Client: The target is a cation transport ATPase from Alcanivoracaceae.

Target sequence: MEKITVKALKKRHAEHILLRSVTLSVCTVQVQLEGTLYWVVDEQGRVMRFNGPEHANNQLAFLPTDSASLVHQSAHAEMVGQPDGEVAPLDVPYNWRTNS

Starting antibody Fv: VH: QVQLVQSGAEVKKPGASVKVSCKAFGYTFTDYLIHWVRQAPGQGLEWVGWIGIKSGGTNYAQKFQGRVTMTRDTSISTAYMELSRLRSDDTAVYYCARDSGRGPILDIWGQGTMVTVSS VL: DIQMTQSPSSVSASVGDRVTIACRASESISSYLNWYQQRPGKAPQLLIYAASYLQSGVPSRFSGSGSGTDFTLTINSLQPEDFATYYCQQFKTSPVTFGGGTKLEIK

Folding the sequences together gives this model.
Amino acid sequence: MEKITVKALKKRHAEHILLRSVTLSVCTVQVQLEGTLYWVVDEQGRVMRFNGPEHANNQLAFLPTDSASLVHQSAHAEMVGQPDGEVAPLDVPYNWRTNS
Amino acid sequence: QVQLVQSGAEVKKPGASVKVSCKAFGYTFTDYLIHWVRQAPGQGLEWVGWIGIKSGGTNYAQKFQGRVTMTRDTSISTAYMELSRLRSDDTAVYYCARDSGRGPILDIWGQGTMVTVSS
Amino acid sequence: DIQMTQSPSSVSASVGDRVTIACRASESISSYLNWYQQRPGKAPQLLIYAASYLQSGVPSRFSGSGSGTDFTLTINSLQPEDFATYYCQQFKTSPVTFGGGTKLEIK
């Protein structure tokens, strides 16, 4: 599992930022850098947990990206459950903002 | 509907260049990356590279470094791939494909552009 | 570079059969694997992403499983339109790499 600290993200440019909704109020972050996908971790190597997508964006506003998405489990997942396949999480483009 | 529409087939001589276009419809072009993938007749898929539409940043497979240039024009929602110093083994169908924004998951593909390189 | 090996290279099966196609990565890619279908003369289409998620509009008879290095694509109750070549592709790291393909022929 590839991991990257917030400190190591400084002065980088991401291809993708994925905001993964764990609960209604908790979010984790993945970033793709130079073709490799990383989990954003703290200095102890633990996957960071943010208080939602806006908190994550605010904490990582120094990081520009070509793409950002919010990925979360929805009520549609429960309705669409099928024997032969997993129900896809709901994905939407996220308006990632950087410090001006 | 979301789609990618590519320019028409090209016939080129060895040593020439080709520029293939890929026009996006039905989505916000600057929200995604575009990949280029080629397929020689009867062969599998070979990744050429990607371009980040927002930044214009590129990443090319080592095999194509120095011969490929990827660009885009956001005013007309169009990506381009130019391959120079063509040789016969560049004969292939060239596809553009949209990167889904969740890593390189290629969720929308163009119809392909046949490039034939022959003497 | 991460090498992707598909097996078998081709398979013949009858309508209604259950077919499985294997893909193996040269190193662990977690679940960062996609499956594509390419019908003759057509562009590839995404079937399965991130090992097991069904792309929108893909019939439920398709499913994917696996993690780490070993992955499978399963087609339950094979249909005539499933005659195609199937490719796996990893997206853990650059360069993006594809398997060599598995051609499915309908008897």

Consultant: Every structure here, and every gain, loss or lack of change, is computed rather than measured.

Client: Numbering sequentially along each chain, heavy chain (HC) L33 rests against target E15 and D66. I'm worried L to Y at position 33 might wreck binding. Should I be?

Consultant: Yes, binding is predicted to worsen sharply. No reliable pose emerges, but the tyrosine ring may be too bulky here.

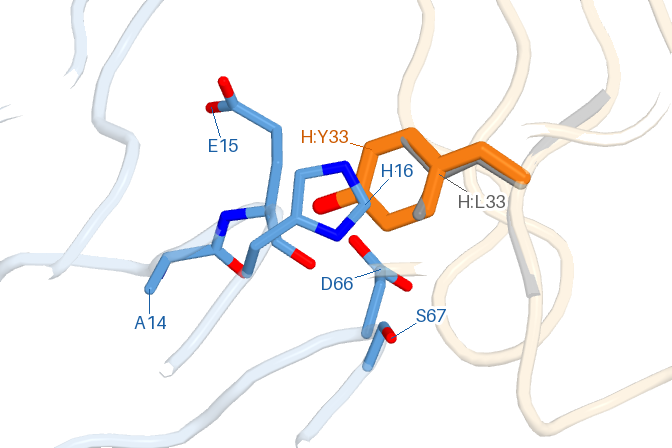
HC L to Y at position 33, overlaid on the earlier pose, with the old side chain gray, the new one orange, and target residues including E15 and D66 blue. In every panel, a dashed line is a polar contact in that particular model; the text follows the consensus of the predictions, so the two can differ.

Client: Is complex formation favoured or disfavoured by HC L to F at position 33, replacing that same leucine?

Consultant: Strongly disfavoured in the predictions, again without a dependable pose. Tyrosine's hydroxyl therefore seems unlikely to be the whole problem.

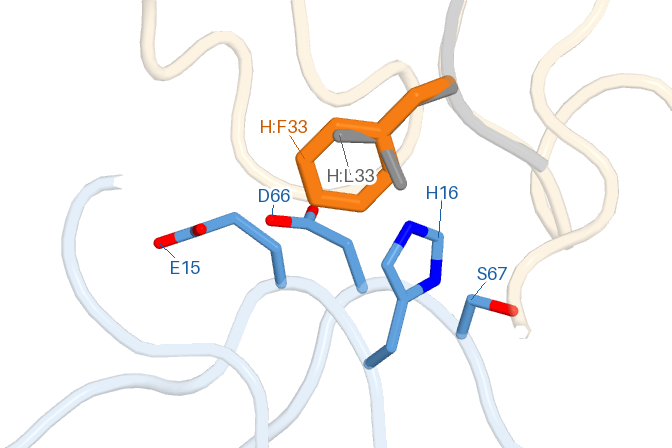
HC L to F at position 33, overlaid on the earlier pose near target E15 and D66.

Client: And your verdict on the smaller HC L to T at position 33: a help, a hindrance, or neither?

Consultant: A large predicted hindrance, with the pose uncertain. Larger and smaller replacements both lose, suggesting that this spot needs leucine's particular nonpolar shape.

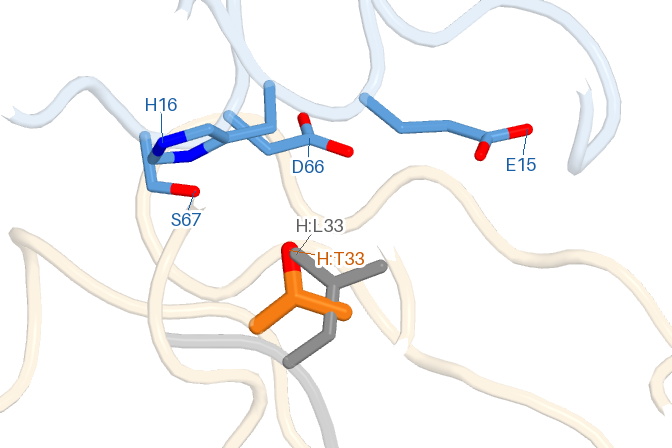
HC L to T at position 33, near target E15, H16 and D66.

Client: HC S55 hydrogen-bonds to target D66 through both backbone and side chain. Should S to T at position 55 worry me?

Consultant: Yes, predicted binding weakens, and no clear pose forms. Threonine keeps a hydroxyl, but its extra methyl may disturb the bonding geometry.

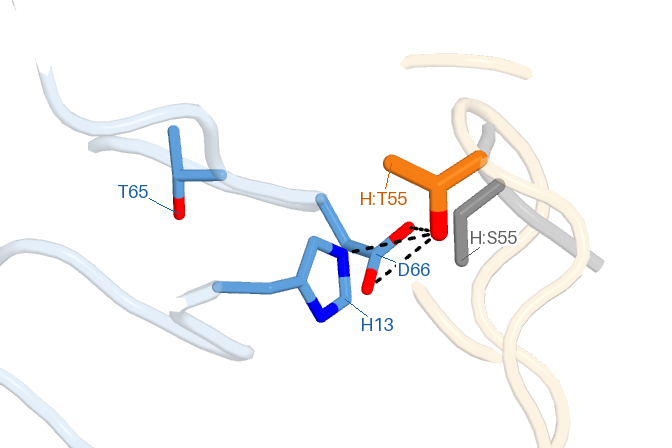
HC S to T at position 55, near target H13, T65 and D66.

Client: HC Y32 only grazes target D66 and P93. Does Y to K at position 32 favour or disfavour the complex?

Consultant: It is predicted to disfavour it heavily, leaving no trustworthy pose. Such light contacts don't explain that; perhaps the ring supports its own loop.

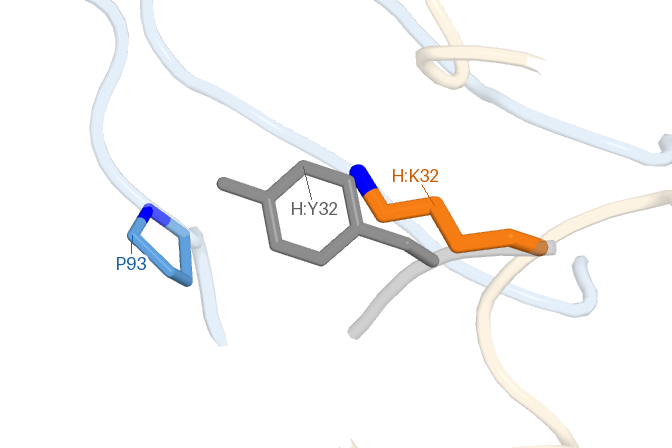
HC Y to K at position 32, near target P93.

Client: Light chain (LC) S94 lies against target G35, and their backbones share a hydrogen bond. Is S to K at position 94 a help or a hindrance?

Consultant: A large predicted help, making this the best design so far. The lysine loses that hydrogen bond but touches target E34 and G35, forming a salt bridge with E34 that probably drives the gain. Elsewhere, HC W50 picks up target G35, while HC R102 loses target L18 and V71.

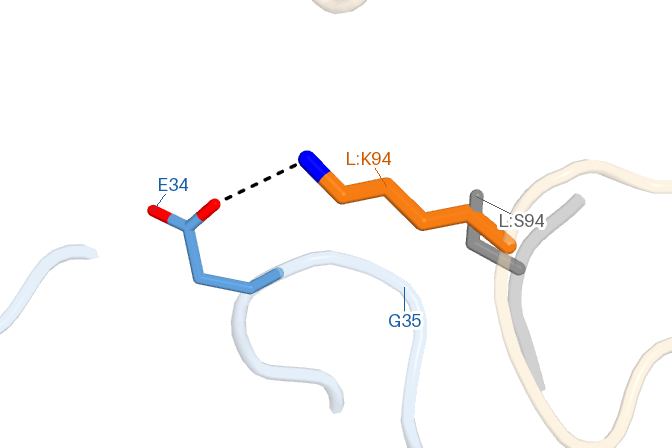
LC S to K at position 94, near target E34 and G35.

Client: With that lysine carried forward, should I fear HC G to K at position 57? The glycine has no consistent target contact.

Consultant: Yes, binding is expected to fall steeply, and the pose is unresolved. Contacts offer no explanation, though the loop may need glycine's backbone freedom.

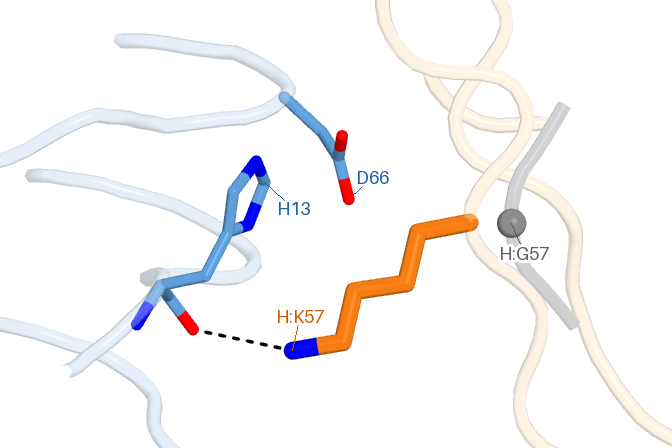
HC G to K at position 57, near target H13 and D66.

Client: The backbone of HC D31 hydrogen-bonds to target S67. Is association favoured or disfavoured by D to S at position 31?

Consultant: Greatly disfavoured, as modelled, with no settled pose. Serine could offer the same backbone bond, so that contact doesn't account for the loss.

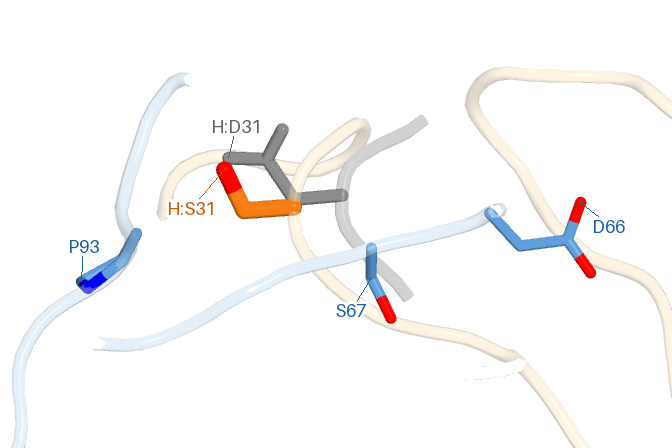
HC D to S at position 31, near target D66, S67 and P93.

Client: HC G52 just brushes target D66. What is your verdict on G to D at position 52?

Consultant: A major predicted hindrance. There is no reliable structure, but aspartate could crowd the site and repel the similarly charged D66.

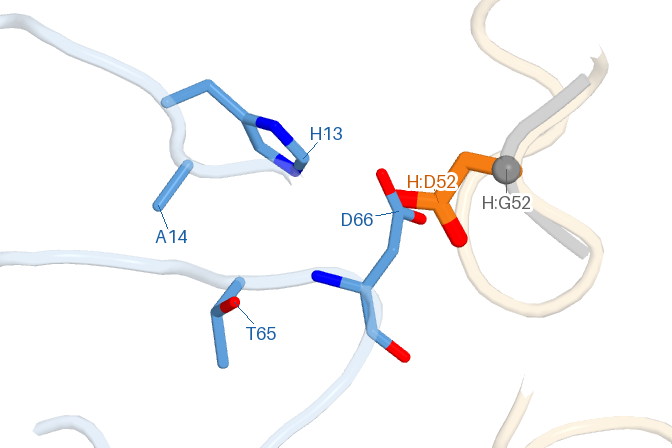
HC G to D at position 52, overlaid on the earlier pose near target T65 and D66.

Client: HC S55 now touches target H13 besides bonding to D66. Might S to I at position 55 wreck binding?

Consultant: Yes, predicted binding is much worse. Isoleucine keeps the backbone bond and contacts target H13, P64, T65 and D66, but loses the side-chain hydrogen bond. Taken with threonine, this suggests that both small size and a hydroxyl matter.

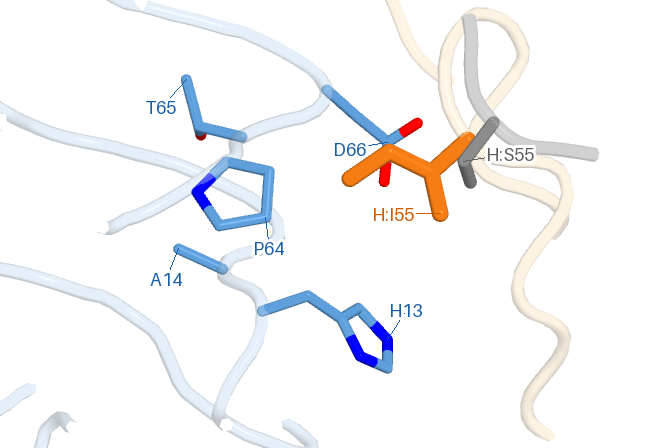
HC S to I at position 55, near target H13, P64, T65 and D66.

Client: HC K54 leans on target D66. Is the complex favoured or disfavoured by K to N at position 54?

Consultant: Strongly disfavoured, the predictions say, with no convincing pose. Shorter, neutral asparagine may lack the reach and charge that suit an acidic neighbour.

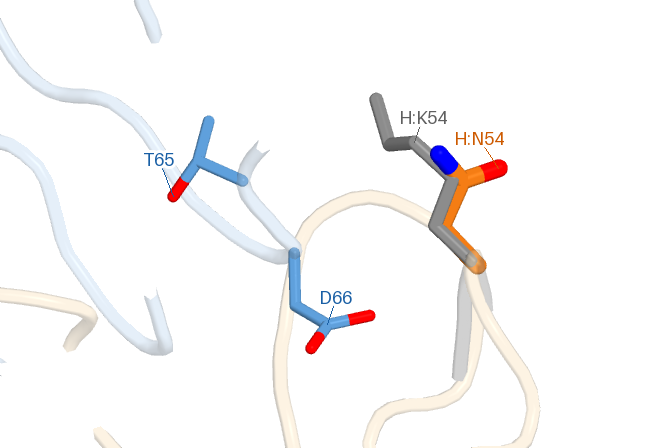
HC K to N at position 54, overlaid on the earlier pose near target T65 and D66.

Client: LC L54 makes no lasting target contact. Does L to W at position 54 help or hinder?

Consultant: Neither, really: predicted binding is about the same, so leucine stays. Tryptophan reaches target E86, but a ring against a charged side chain may add little.

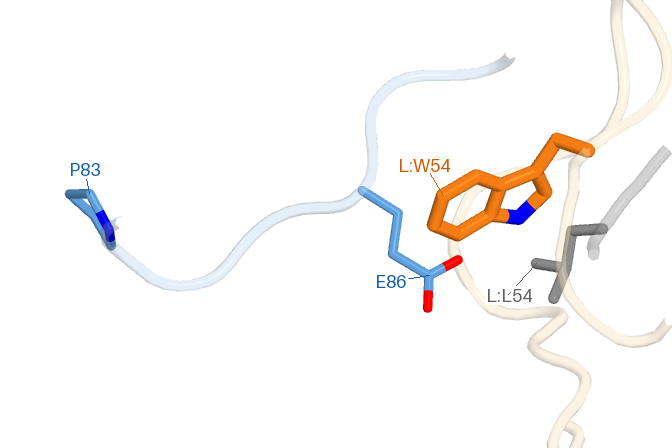
LC L to W at position 54, near target P83 and E86.

Client: LC V96 also lacks a stable target contact. Should I worry about V to Y at position 96?

Consultant: No, it is predicted to enhance binding, and this variant becomes the best design so far. Tyrosine sits against target G35 and hydrogen-bonds to its backbone, while LC K94 loses its G35 contact. Glycine leaves its backbone accessible, which probably suits a long side chain tipped with a hydroxyl.

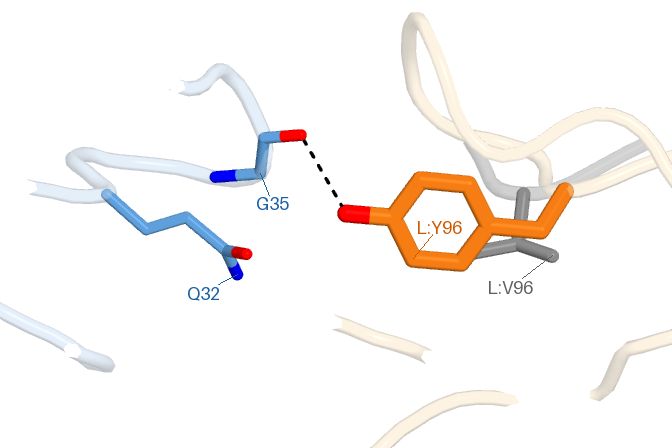
LC V to Y at position 96, near target Q32 and G35.

Client: With both LC mutations kept, HC D31 still has its backbone bond to target S67. Does D to K at position 31 favour or disfavour binding?

Consultant: It is predicted to disfavour it. That bond survives, lysine adds a hydrogen bond to target N95, and LC Y49 reaches target P89. However, HC W50 loses target G35 and HC K54 loses target D66. Since serine also loses, aspartate itself may help position the loop.

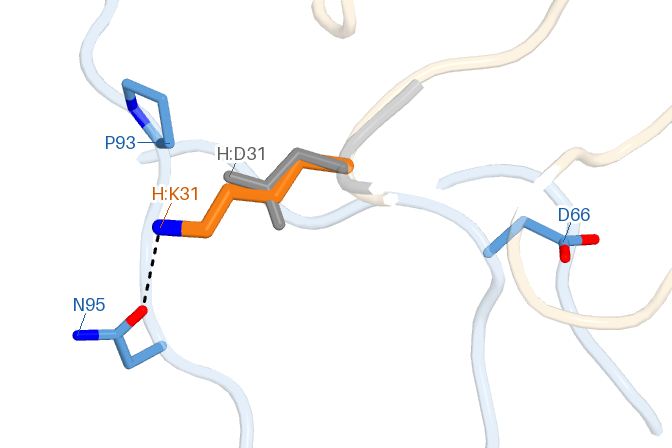
HC D to K at position 31, near target D66, P93 and N95.

Client: HC R102 touches target D91 and forms a salt bridge with it. Is R to L at position 102 a help, a hindrance, or neither?

Consultant: A predicted help, and it joins the best design so far. Leucine gives up the salt bridge but contacts target V71 as well as D91, while HC K54 loses target D66. Nonpolar packing against valine may be worth more here than the charge pair.

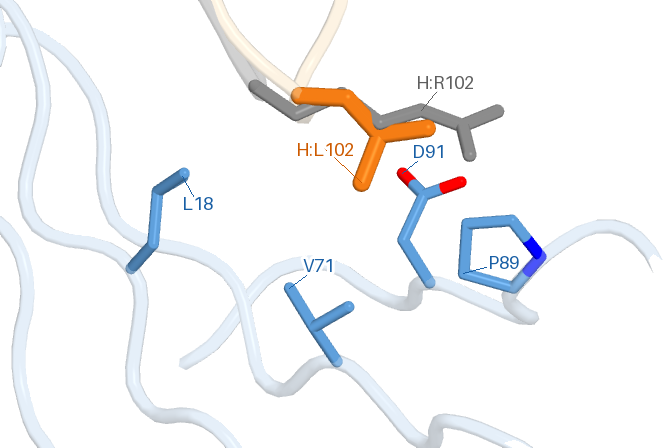
HC R to L at position 102, near target L18, V71 and D91.

Client: In that design, LC K94 simply rests against target E34. Could K to R at position 94 spoil binding?

Consultant: No, it seems to leave predicted binding alone, so lysine stays. Arginine touches target E34 and G35 and hydrogen-bonds to the E34 backbone. Either long, positive side chain apparently serves.

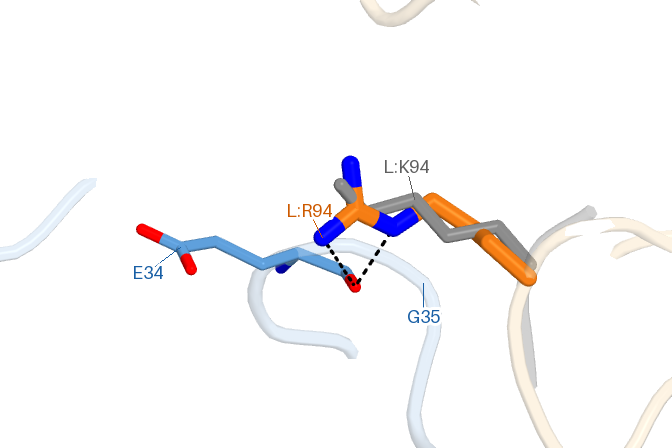
LC K to R at position 94, near target E34 and G35.

Client: Which design is best overall?

Consultant: The one combining LC S to K at position 94, LC V to Y at position 96 and HC R to L at position 102. It is predicted to bind far better than the start, with a confidently modelled interface.

Its sequence: VH: QVQLVQSGAEVKKPGASVKVSCKAFGYTFTDYLIHWVRQAPGQGLEWVGWIGIKSGGTNYAQKFQGRVTMTRDTSISTAYMELSRLRSDDTAVYYCARDSGLGPILDIWGQGTMVTVSS VL: DIQMTQSPSSVSASVGDRVTIACRASESISSYLNWYQQRPGKAPQLLIYAASYLQSGVPSRFSGSGSGTDFTLTINSLQPEDFATYYCQQFKTKPYTFGGGTKLEIK

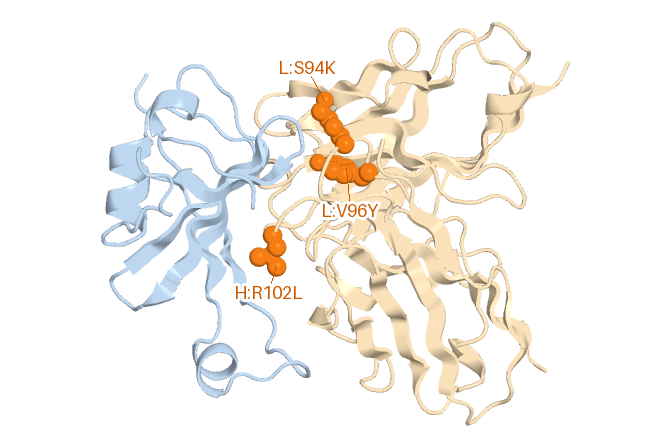
The final complex, with the target pale blue, the binder pale orange and the mutated side chains as orange spheres.

Client: What does this target want from a binder?

Consultant: The predictions favour a long, positive side chain at LC 94 beside target E34, tyrosine at LC 96 bonding to target Q32 and G35, and leucine at HC 102 against target V71. They also favour keeping HC L33 against target E15, H16 and D66, and the small hydroxyl of HC S55 at target D66. HC W50, D99, G101 and P104 and LC Y32, S52, Y53 and T93 complete the modelled interface, though no variant tests them.

They argue against rings or threonine at HC 33, branching at HC 55 and an acid at HC 52, and suggest leaving HC D31, Y32, K54 and G57 alone. Even residues that hardly meet the target can matter, and extra contacts need not improve predicted binding.